Interviewer: The target is a putative natural product biosynthesis protein from Pseudomonas.

Its sequence is: MRKAEYRAGKGLQLHRHTLFDLCPELLKLDDAQGDKLFRDFIRHFNYRGRVFDWTQHLKLYRWLEQSAYAEALEDEHLEAVMAAAVSLWCEKDRSNYRGVALVHRNSSTMMLGWKAVGSPARSGLEVLPSEFELSLSSDFAFCRVSSRGYPLPQNFKALN

The starting minibinder is: MRRYNAFDYTKEELLKRLKRNVEYLKDSIEELENSEDEEDKELYIFSIEEIIDDIDIVIELLKD

A model of the two together, with the target as the first chain:
């Protein structure tokens, strides 16, 4: 057992903050106010950065479904991880796309995020009923969108 | 049909986030200096890179 992992909370505070501040519902899964969940997540996903992008909460949710936490998962956790993911996309994406739409195989809702505009800057987040039946080969799928409006693009891309 | 506001990026909140990142950076650098294991060094270098990325995000939002 590496002692640095027990002390990593001090040196990994941004990751901990990003994980739970955007998705406080995850704190309900862990009696230790998220400390155990965070350590389990870091240990499982390795700290080489391959999961710490806009999809990190989605990758966490995949893992939670295979973990001892699985029985505690509720629809609120799925919606919360989807909201966190689109929010991170809106902060981190450098493309000319203005937003992202995200769906899940087992959810009747679509999560829609919009990059910040205005003064002061304000990002947007919408939870909409899914108006399209999607044949998903994966658990999550997303589509980048160029402008706020309807109809949305129909070319959702499976999350690897 | 529901709608949520994700974030309002007020100057006060952005400055608070920036100050917090300075403290996180100090902590990650200290842990990097104290680490003896190459895997731990990679971890803390990655943490520093992520903090720098977040600082860049905050600065871009402050420019708006």
């Amino acid at each position: 057992m590496r002692k640095a992992e027990y002390r990593a909370g001090k040196g990994l505070q941004l990751h901990r903050h990003t994980l739970f501040d955007l998705c406080p519902e995850l704190l309900k899964l862990d009696d230790a106010q998220g400390d155990k969940l965070f350590r389990d997540f870091i240990r499982h996903f390795n700290y080489r950065g391959r999961v710490f992008d806009w999809t990190q909460h989605l990758k966490l949710y995949r893992w939670l479904e295979q973990s001892a936490y699985a029985e505690a998962l509720e629809d609120e956790h799925l919606e919360a991880v989807m909201a966190a993911a689109v929010s991170l996309w809106c902060e981190k994406d450098r493309s000319n796309y203005r937003g992202v739409a995200l769906v899940h195989r087992n959810s009747s809702t679509m999560m829609l995020g919009w990059k910040a505009v205005g003064s002061p800057a304000r990002s947007g987040l919408e939870v909409l009923p899914s108006e399209f039946e999607l044949s998903l080969s994966s658990d999550f799928a997303f589509c980048r969108v160029s402008s706020r409006g309807y109809p949305l693009p129909q070319n959702f891309k499976a999350l690897n | 049909m529901r709608r949520y506001n994700a974030f309002d990026y007020t100057k006060e909140e952005l400055l608070k986030r920036l100050k917090r990142n300075v403290e996180y950076l100090k902590d990650s650098i200290e842990e990097l200096e104290n680490s003896e294991d190459e895997e731990d060094k990679e971890l803390y270098i990655f943490s520093i890179e992520e903090i720098i990325d977040d600082i860049d995000i905050v600065i871009e939002l402050l420019k708006d």

Designer: All structures and binding outcomes here are computed predictions, not measurements.

Interviewer: Tell me whether a binder with M1R, R17N and F46V gains or loses predicted affinity.

Designer: It loses a great deal in the prediction, and cannot be placed reliably on the target. Originally, binder Arg17 forms a salt bridge with target Glu91, binder Phe46 rests against target Gly49 and Phe52, and binder Met1 only grazes target Val127. Losing the charge pair or the aromatic ring could explain the drop, but these replacements can't be separated.

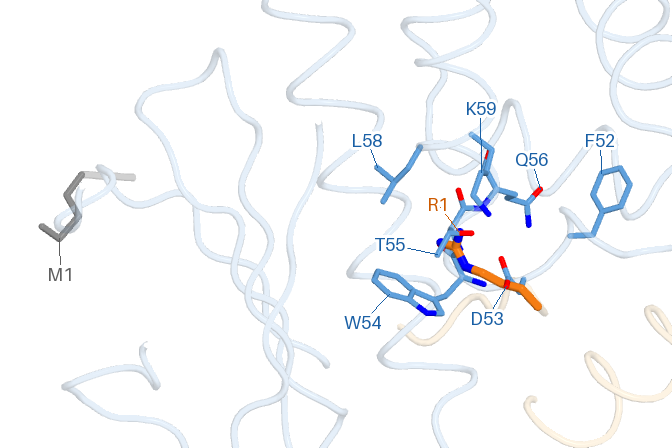
M1R, laid onto the earlier pose near target Phe52, Trp54 and Gln56, with the old side chain gray, the new one orange and target residues blue. Each close-up shows one of several predicted models, with close polar atoms joined by dashes; only those that persist from model to model count as bonds in the text.

Interviewer: Is predicted binding lost with F7A and L43I?

Designer: Yes, predicted binding declines sharply, leaving no trustworthy pose. In the starting design, binder Phe7 lies against target Ser87 and hydrogen-bonds through its backbone to target Ser123, while binder Leu43 meets target Leu12 and Tyr47. Alanine removes a ring and isoleucine moves a branch point, so either might spoil the fit.

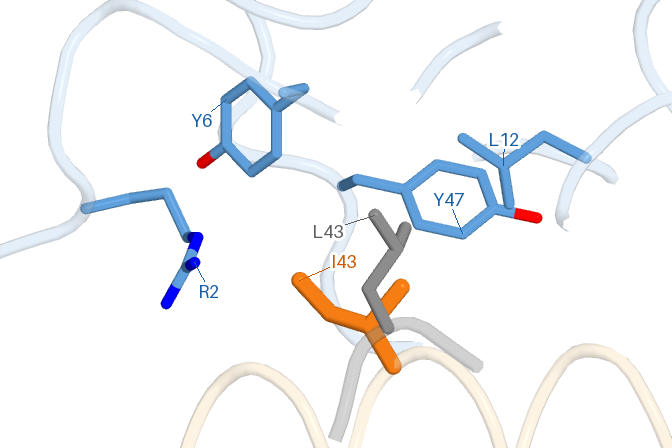
L43I beside target Leu12 and Tyr47.

Interviewer: I need a candidate at least as good as the parent sequence, meaning the best so far. Does A6P clear that bar?

Designer: Yes, it is predicted to surpass it. Ala6, in the binder's opening loop, only brushes target Ser87, Ser123 and Gly124, whereas proline settles against target Leu125. Its ring offers a nonpolar surface and restricts the backbone, which may steady the loop. A6P is carried forward.

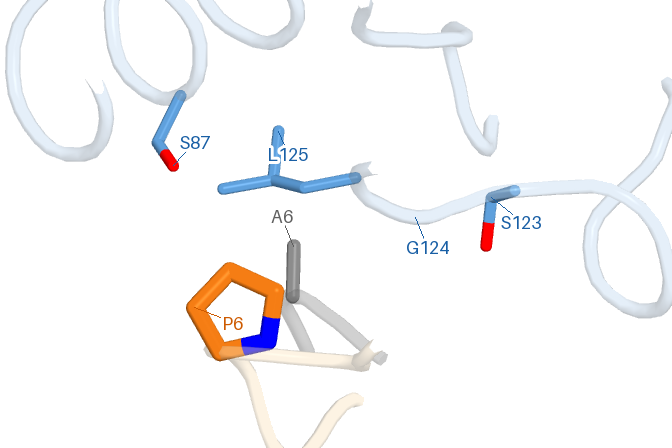
A6P with target Ser87, Ser123, Gly124 and Leu125.

Interviewer: Would a candidate with R2V, F46Q and S47M be expected to bind more tightly or more loosely than this parent sequence?

Designer: Far more loosely, by prediction, with no dependable placement. In the parent sequence, binder Arg2 pairs with target Glu79 and lies along target Val127. Binder Phe46 contacts target His15, Arg50 and Phe52, and binder Ser47 hydrogen-bonds to the backbone of target Gly11. Methionine may be too bulky there, though the lost charge or ring could matter as much.

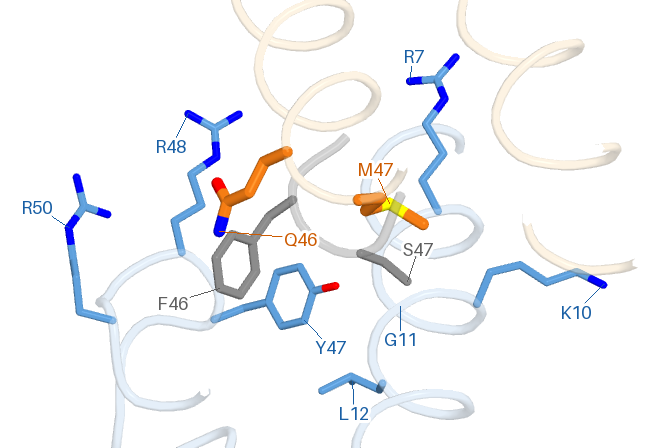
S47M and F46Q near target Gly11, Leu12, Tyr47 and Arg50.

Interviewer: F46Y with E60V: good idea or bad idea for binding?

Designer: Good idea; predicted affinity rises. Binder Tyr46 keeps target Arg50 and Phe52, gives up target His15, and adds a hydrogen bond to the Phe52 backbone. Binder Glu60 hardly reached target Val117, but valine makes a hydrophobic contact with it. Elsewhere, binder Asp56 gains a salt bridge to target Arg94, and binder Ile57 meets target Lys92. Either replacement could be responsible, and both are kept.

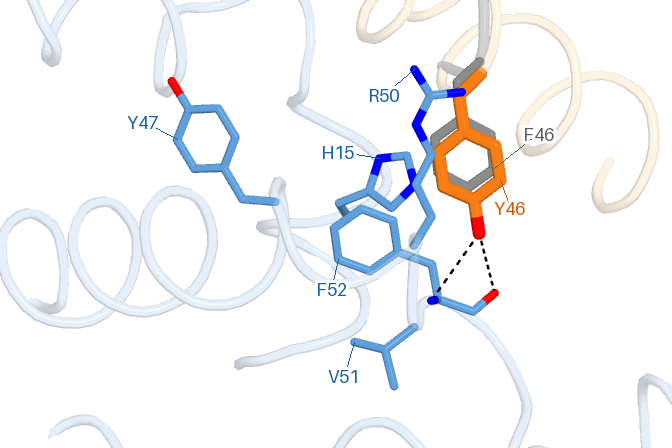
F46Y with target His15, Arg50 and Phe52.

Interviewer: Does the F7L candidate gain or lose predicted affinity?

Designer: It loses heavily in the prediction. Binder Phe7 spans target Ser87 and Glu91, while leucine retains only Glu91. Contacts shift along the loop too: binder Tyr4 and Pro6 find new partners, but binder Arg2 loses its salt bridge to target Glu79 and its backbone hydrogen bond to target Val127. I infer that the broad, flat ring helps position the whole loop.

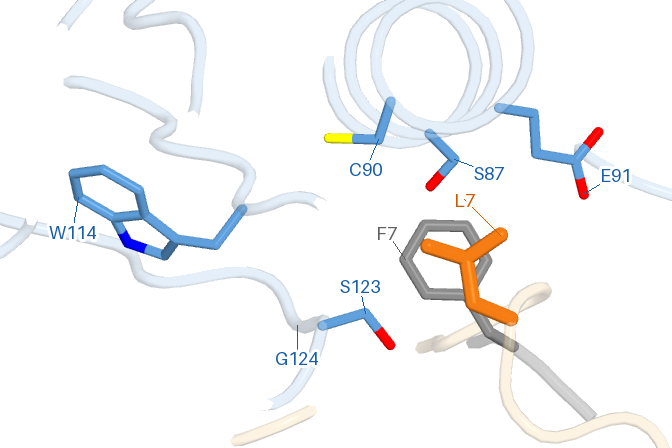
F7L among target Ser87, Cys90, Glu91 and Trp114.

Interviewer: Is predicted binding lost when F7L comes with S28T?

Designer: Yes, modelled binding declines steeply. Binder Thr28 preserves serine's hydrogen bond to the backbone of target Gly11 and fits more closely against that residue. Binder Leu7, however, only skims target Ala116, and the loop loses contacts with target Leu125, Glu126 and Val127. Given its effect alone, F7L is the likelier cause.

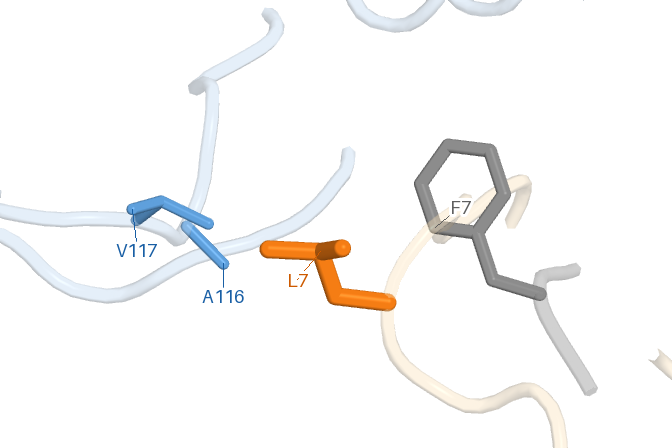
F7L near target Ala116 and Val117, with the old binder laid onto the new pose.

Interviewer: Does a candidate with D27N, S28T and Y44F at least match the parent sequence?

Designer: Yes, and it is predicted to surpass it. Binder Asn27 stays against target Lys10 and adds a hydrogen bond to target Gln13, plausibly because an amide can donate as well as accept. Binder Thr28 trades the hydrogen bond to target Gly11 for close packing, and binder Phe44 keeps that glycine but leaves target Leu12. Binder Phe7 gains target Leu22, while binder Glu30 loses its salt bridge to target Lys10. No single replacement can take the credit, and all three go forward.

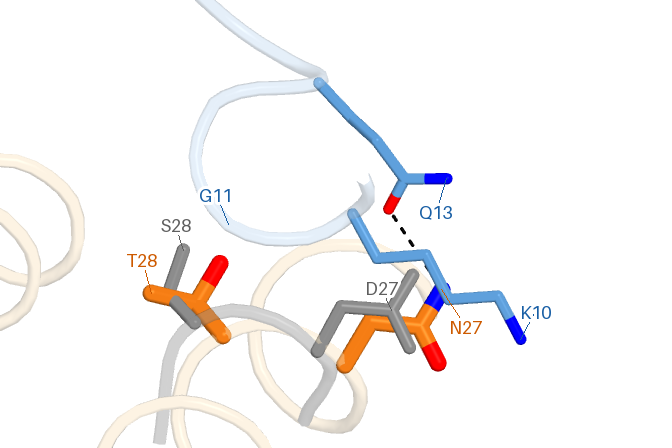
D27N and S28T with target Lys10, Gly11 and Gln13.

Interviewer: With R17N, L43V and L61F, is binding expected to be tighter or looser?

Designer: Much looser, by prediction, and the complex becomes uncertain. Asparagine removes the charge that binder Arg17 offers target Glu91. Valine shortens the reach of binder position 43 toward target Leu12 and Tyr47, and phenylalanine adds bulk where binder Leu61 meets target Val117. Any of these could contribute.

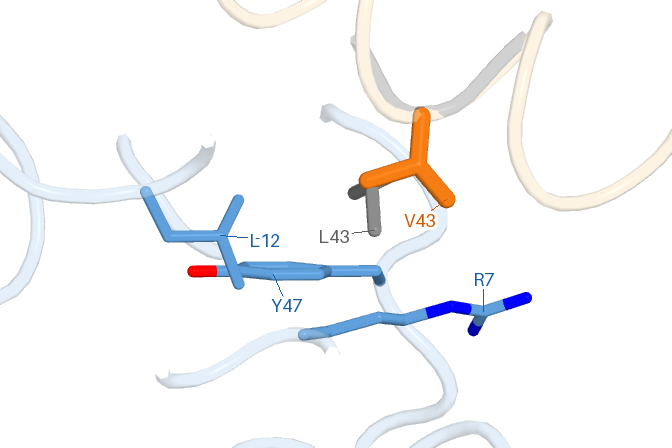
L43V, laid onto the earlier pose beside target Arg7, Leu12 and Tyr47.

Interviewer: R20M plus E39K: good idea or bad?

Designer: Bad idea; computed binding drops a long way. Binder Arg20 lies against target His17, which methionine scarcely reaches. Binder position 39 has no steady target contact with either charge. A few contacts appear elsewhere, but the opening loop loses packing against target Leu22, Leu125 and Val127. The weakened His17 contact is a possible cause, though the charge reversal could act at a distance.

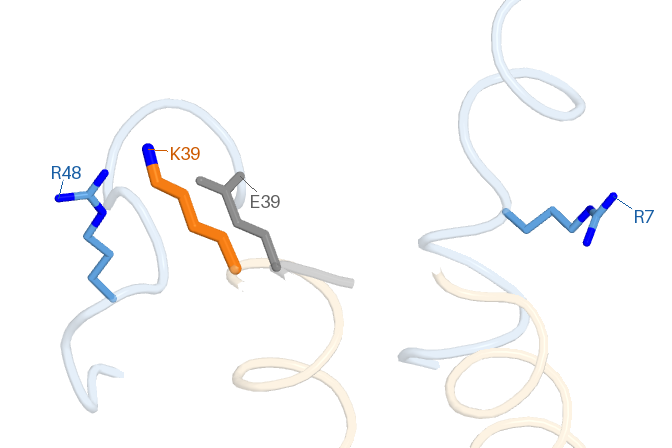
E39K with target Arg7 and Arg48.

Interviewer: Tell me whether R17M alone gains or loses predicted affinity.

Designer: Predicted affinity falls drastically, and no reliable pose remains. This isolates binder Arg17, on the first helix. Methionine is also long and flexible, but it cannot form the salt bridge with target Glu91, so the charged tip appears to be what matters. Binder Asp54 sits near that same glutamate, and arginine may also ease their repulsion.

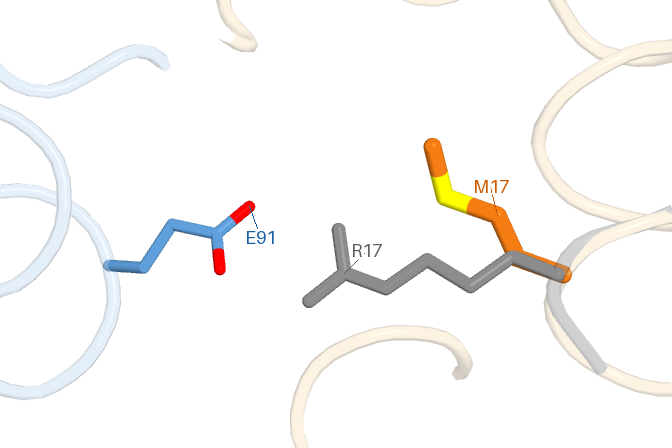
R17M, laid onto the earlier pose beside target Glu91.

Interviewer: Is predicted binding lost with L43E, I57H and D64Y?

Designer: Yes, it is predicted to decline severely, without a credible placement. Glutamate puts a charge where binder Leu43 meets the largely nonpolar target Leu12 and Tyr47, which may be costly. But binder Ile57 also rests against target Glu91, and binder Asp64 contacts target Val117 and hydrogen-bonds to the backbone of target Gly118, so the cause stays open.

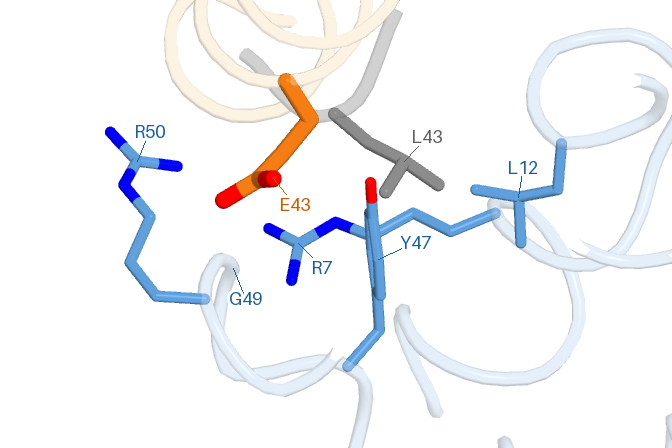
L43E near target Leu12, Tyr47 and Arg50.

Interviewer: Does N21D clear the bar set by the parent sequence?

Designer: No, its predicted binding falls far short. Binder residue 21 only grazes target Leu14 in either form, so its own contacts don't explain this. Farther away, the opening loop loses contacts with target Leu22, Leu125 and Val127. The added negative charge might be responsible, but that is a guess.

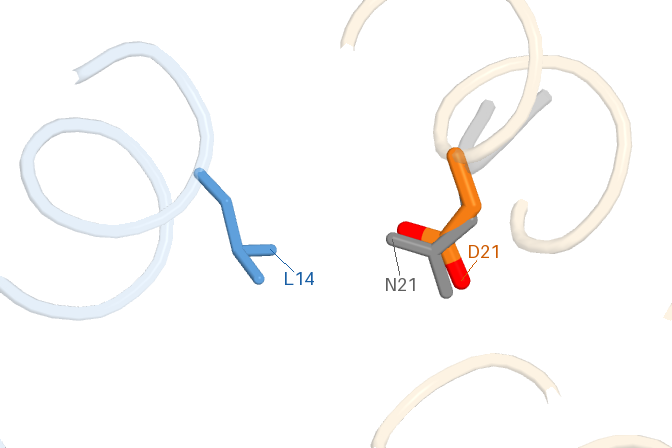
N21D beside target Leu14.

Interviewer: Would the reversal Y46F be expected to bind more tightly or more loosely?

Designer: Neither; it is predicted to bind about as well. In this parent sequence, binder Tyr46 hydrogen-bonds to the backbone of target Gly49. Phenylalanine loses that bond, keeps contact with target Gly49 and Phe52, and adds target His15. The hydroxyl therefore looks dispensable, hinting that E60V mattered more in their joint gain, although the surrounding sequence has since changed. Tyr46 stays.

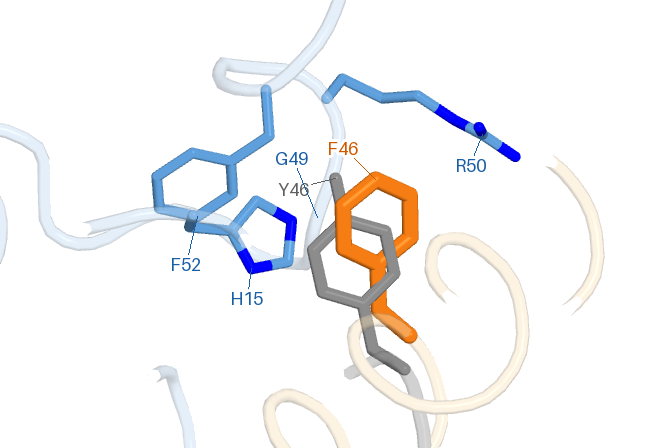
Y46F with target His15, Gly49, Arg50 and Phe52.

Interviewer: T28A and L61M: good or bad for binding?

Designer: Bad; predicted binding drops, though less than in the other losses. Binder Thr28 fits against target Gly11, whereas the smaller alanine only brushes it and target Lys10. Binder residue 61 leaves the hydrophobic target Val117 for target Glu91, and the opening loop exchanges several contacts. Poorer packing at either position could account for the result.

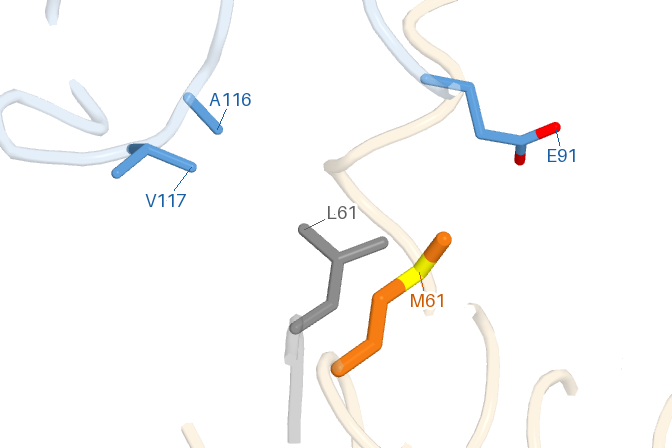
L61M with target Glu91, Ala116 and Val117.

Interviewer: Does a candidate with R17Q and D37F gain or lose predicted affinity?

Designer: It loses greatly in the prediction, and its position on the target is unresolved. Binder Asp37 has only a glancing contact with target Lys3, while binder Arg17 supplies the salt bridge to target Glu91. Glutamine is polar but neutral, so this fits a need for positive charge, though D37F may contribute.

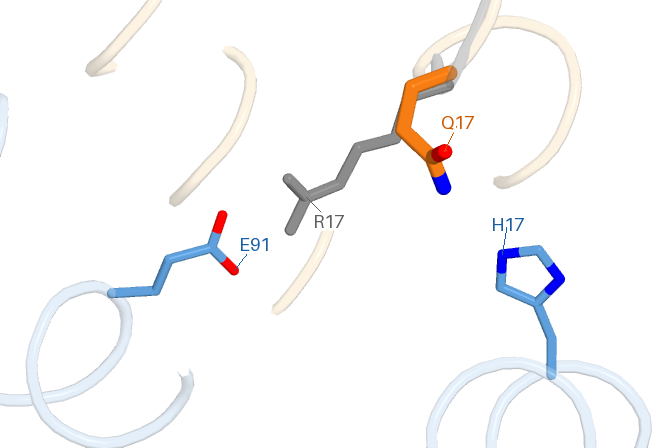
R17Q, laid onto the earlier pose near target His17 and Glu91.

Interviewer: Is predicted binding lost with M1A?

Designer: No, it is predicted to be preserved. Binder Met1 merely skims target Glu126, and alanine is similarly loose beside target Val127 and Leu128, so this terminal side chain seems to contribute little. Binder Tyr46 loses its contacts with target Gly49 at no evident cost. The parent sequence stays as it is.

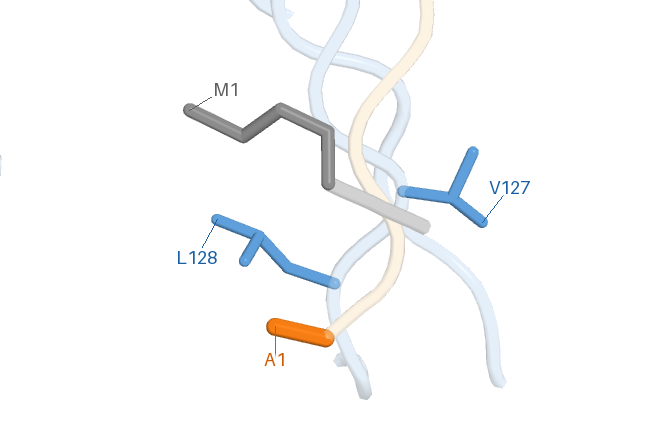
M1A near target Val127 and Leu128, with the old binder laid onto the new pose.

Interviewer: Which design is best overall?

Designer: The one carrying A6P, D27N, S28T, Y44F, F46Y and E60V. It is predicted to bind far better than the starting design, with a confidently modelled interface.

Its sequence is: MRRYNPFDYTKEELLKRLKRNVEYLKNTIEELENSEDEEDKELFIYSIEEIIDDIDIVIVLLKD

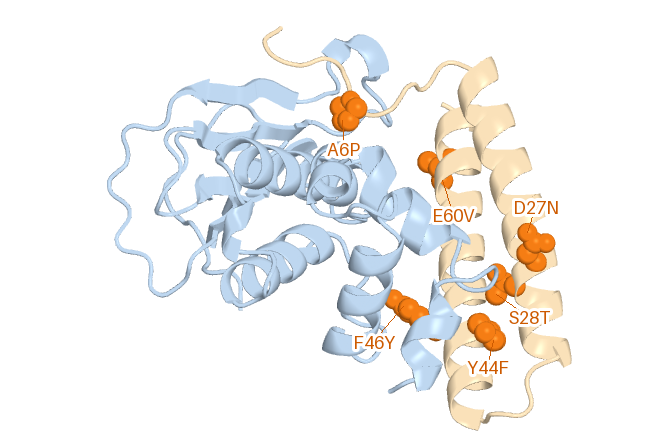
The whole final complex, with the target pale blue, the binder pale orange and side chains that differ from the start as orange spheres.

Interviewer: What does this target want from a binder?

Designer: The predictions most clearly favor arginine at binder position 17, facing target Glu91, and an opening loop with proline at 6 against target Leu125 and phenylalanine at 7 against target Leu22, Ser87 and Glu91. Single replacements support each of these.

Grouped replacements give less certain support to an amide at binder position 27 for target Gln13, threonine at 28 for target Gly11, leucine at 43 for target Leu12 and Tyr47, and aliphatic side chains at 60 and 61 for target Val117. At binder position 46, either phenylalanine or tyrosine suits target Phe52. The modelled interface also uses binder Tyr24 against target Gln13, Leu14 and His17, and binder Asp53 paired with target Lys92 and Arg94, though neither is varied.

The predictions disfavor neutralizing binder Arg17, shrinking binder Phe7 or making binder Asn21 acidic. More tentatively, they favor leaving binder Arg20 beside target His17, and keeping the small, polar binder Ser47 against the backbone of target Gly11.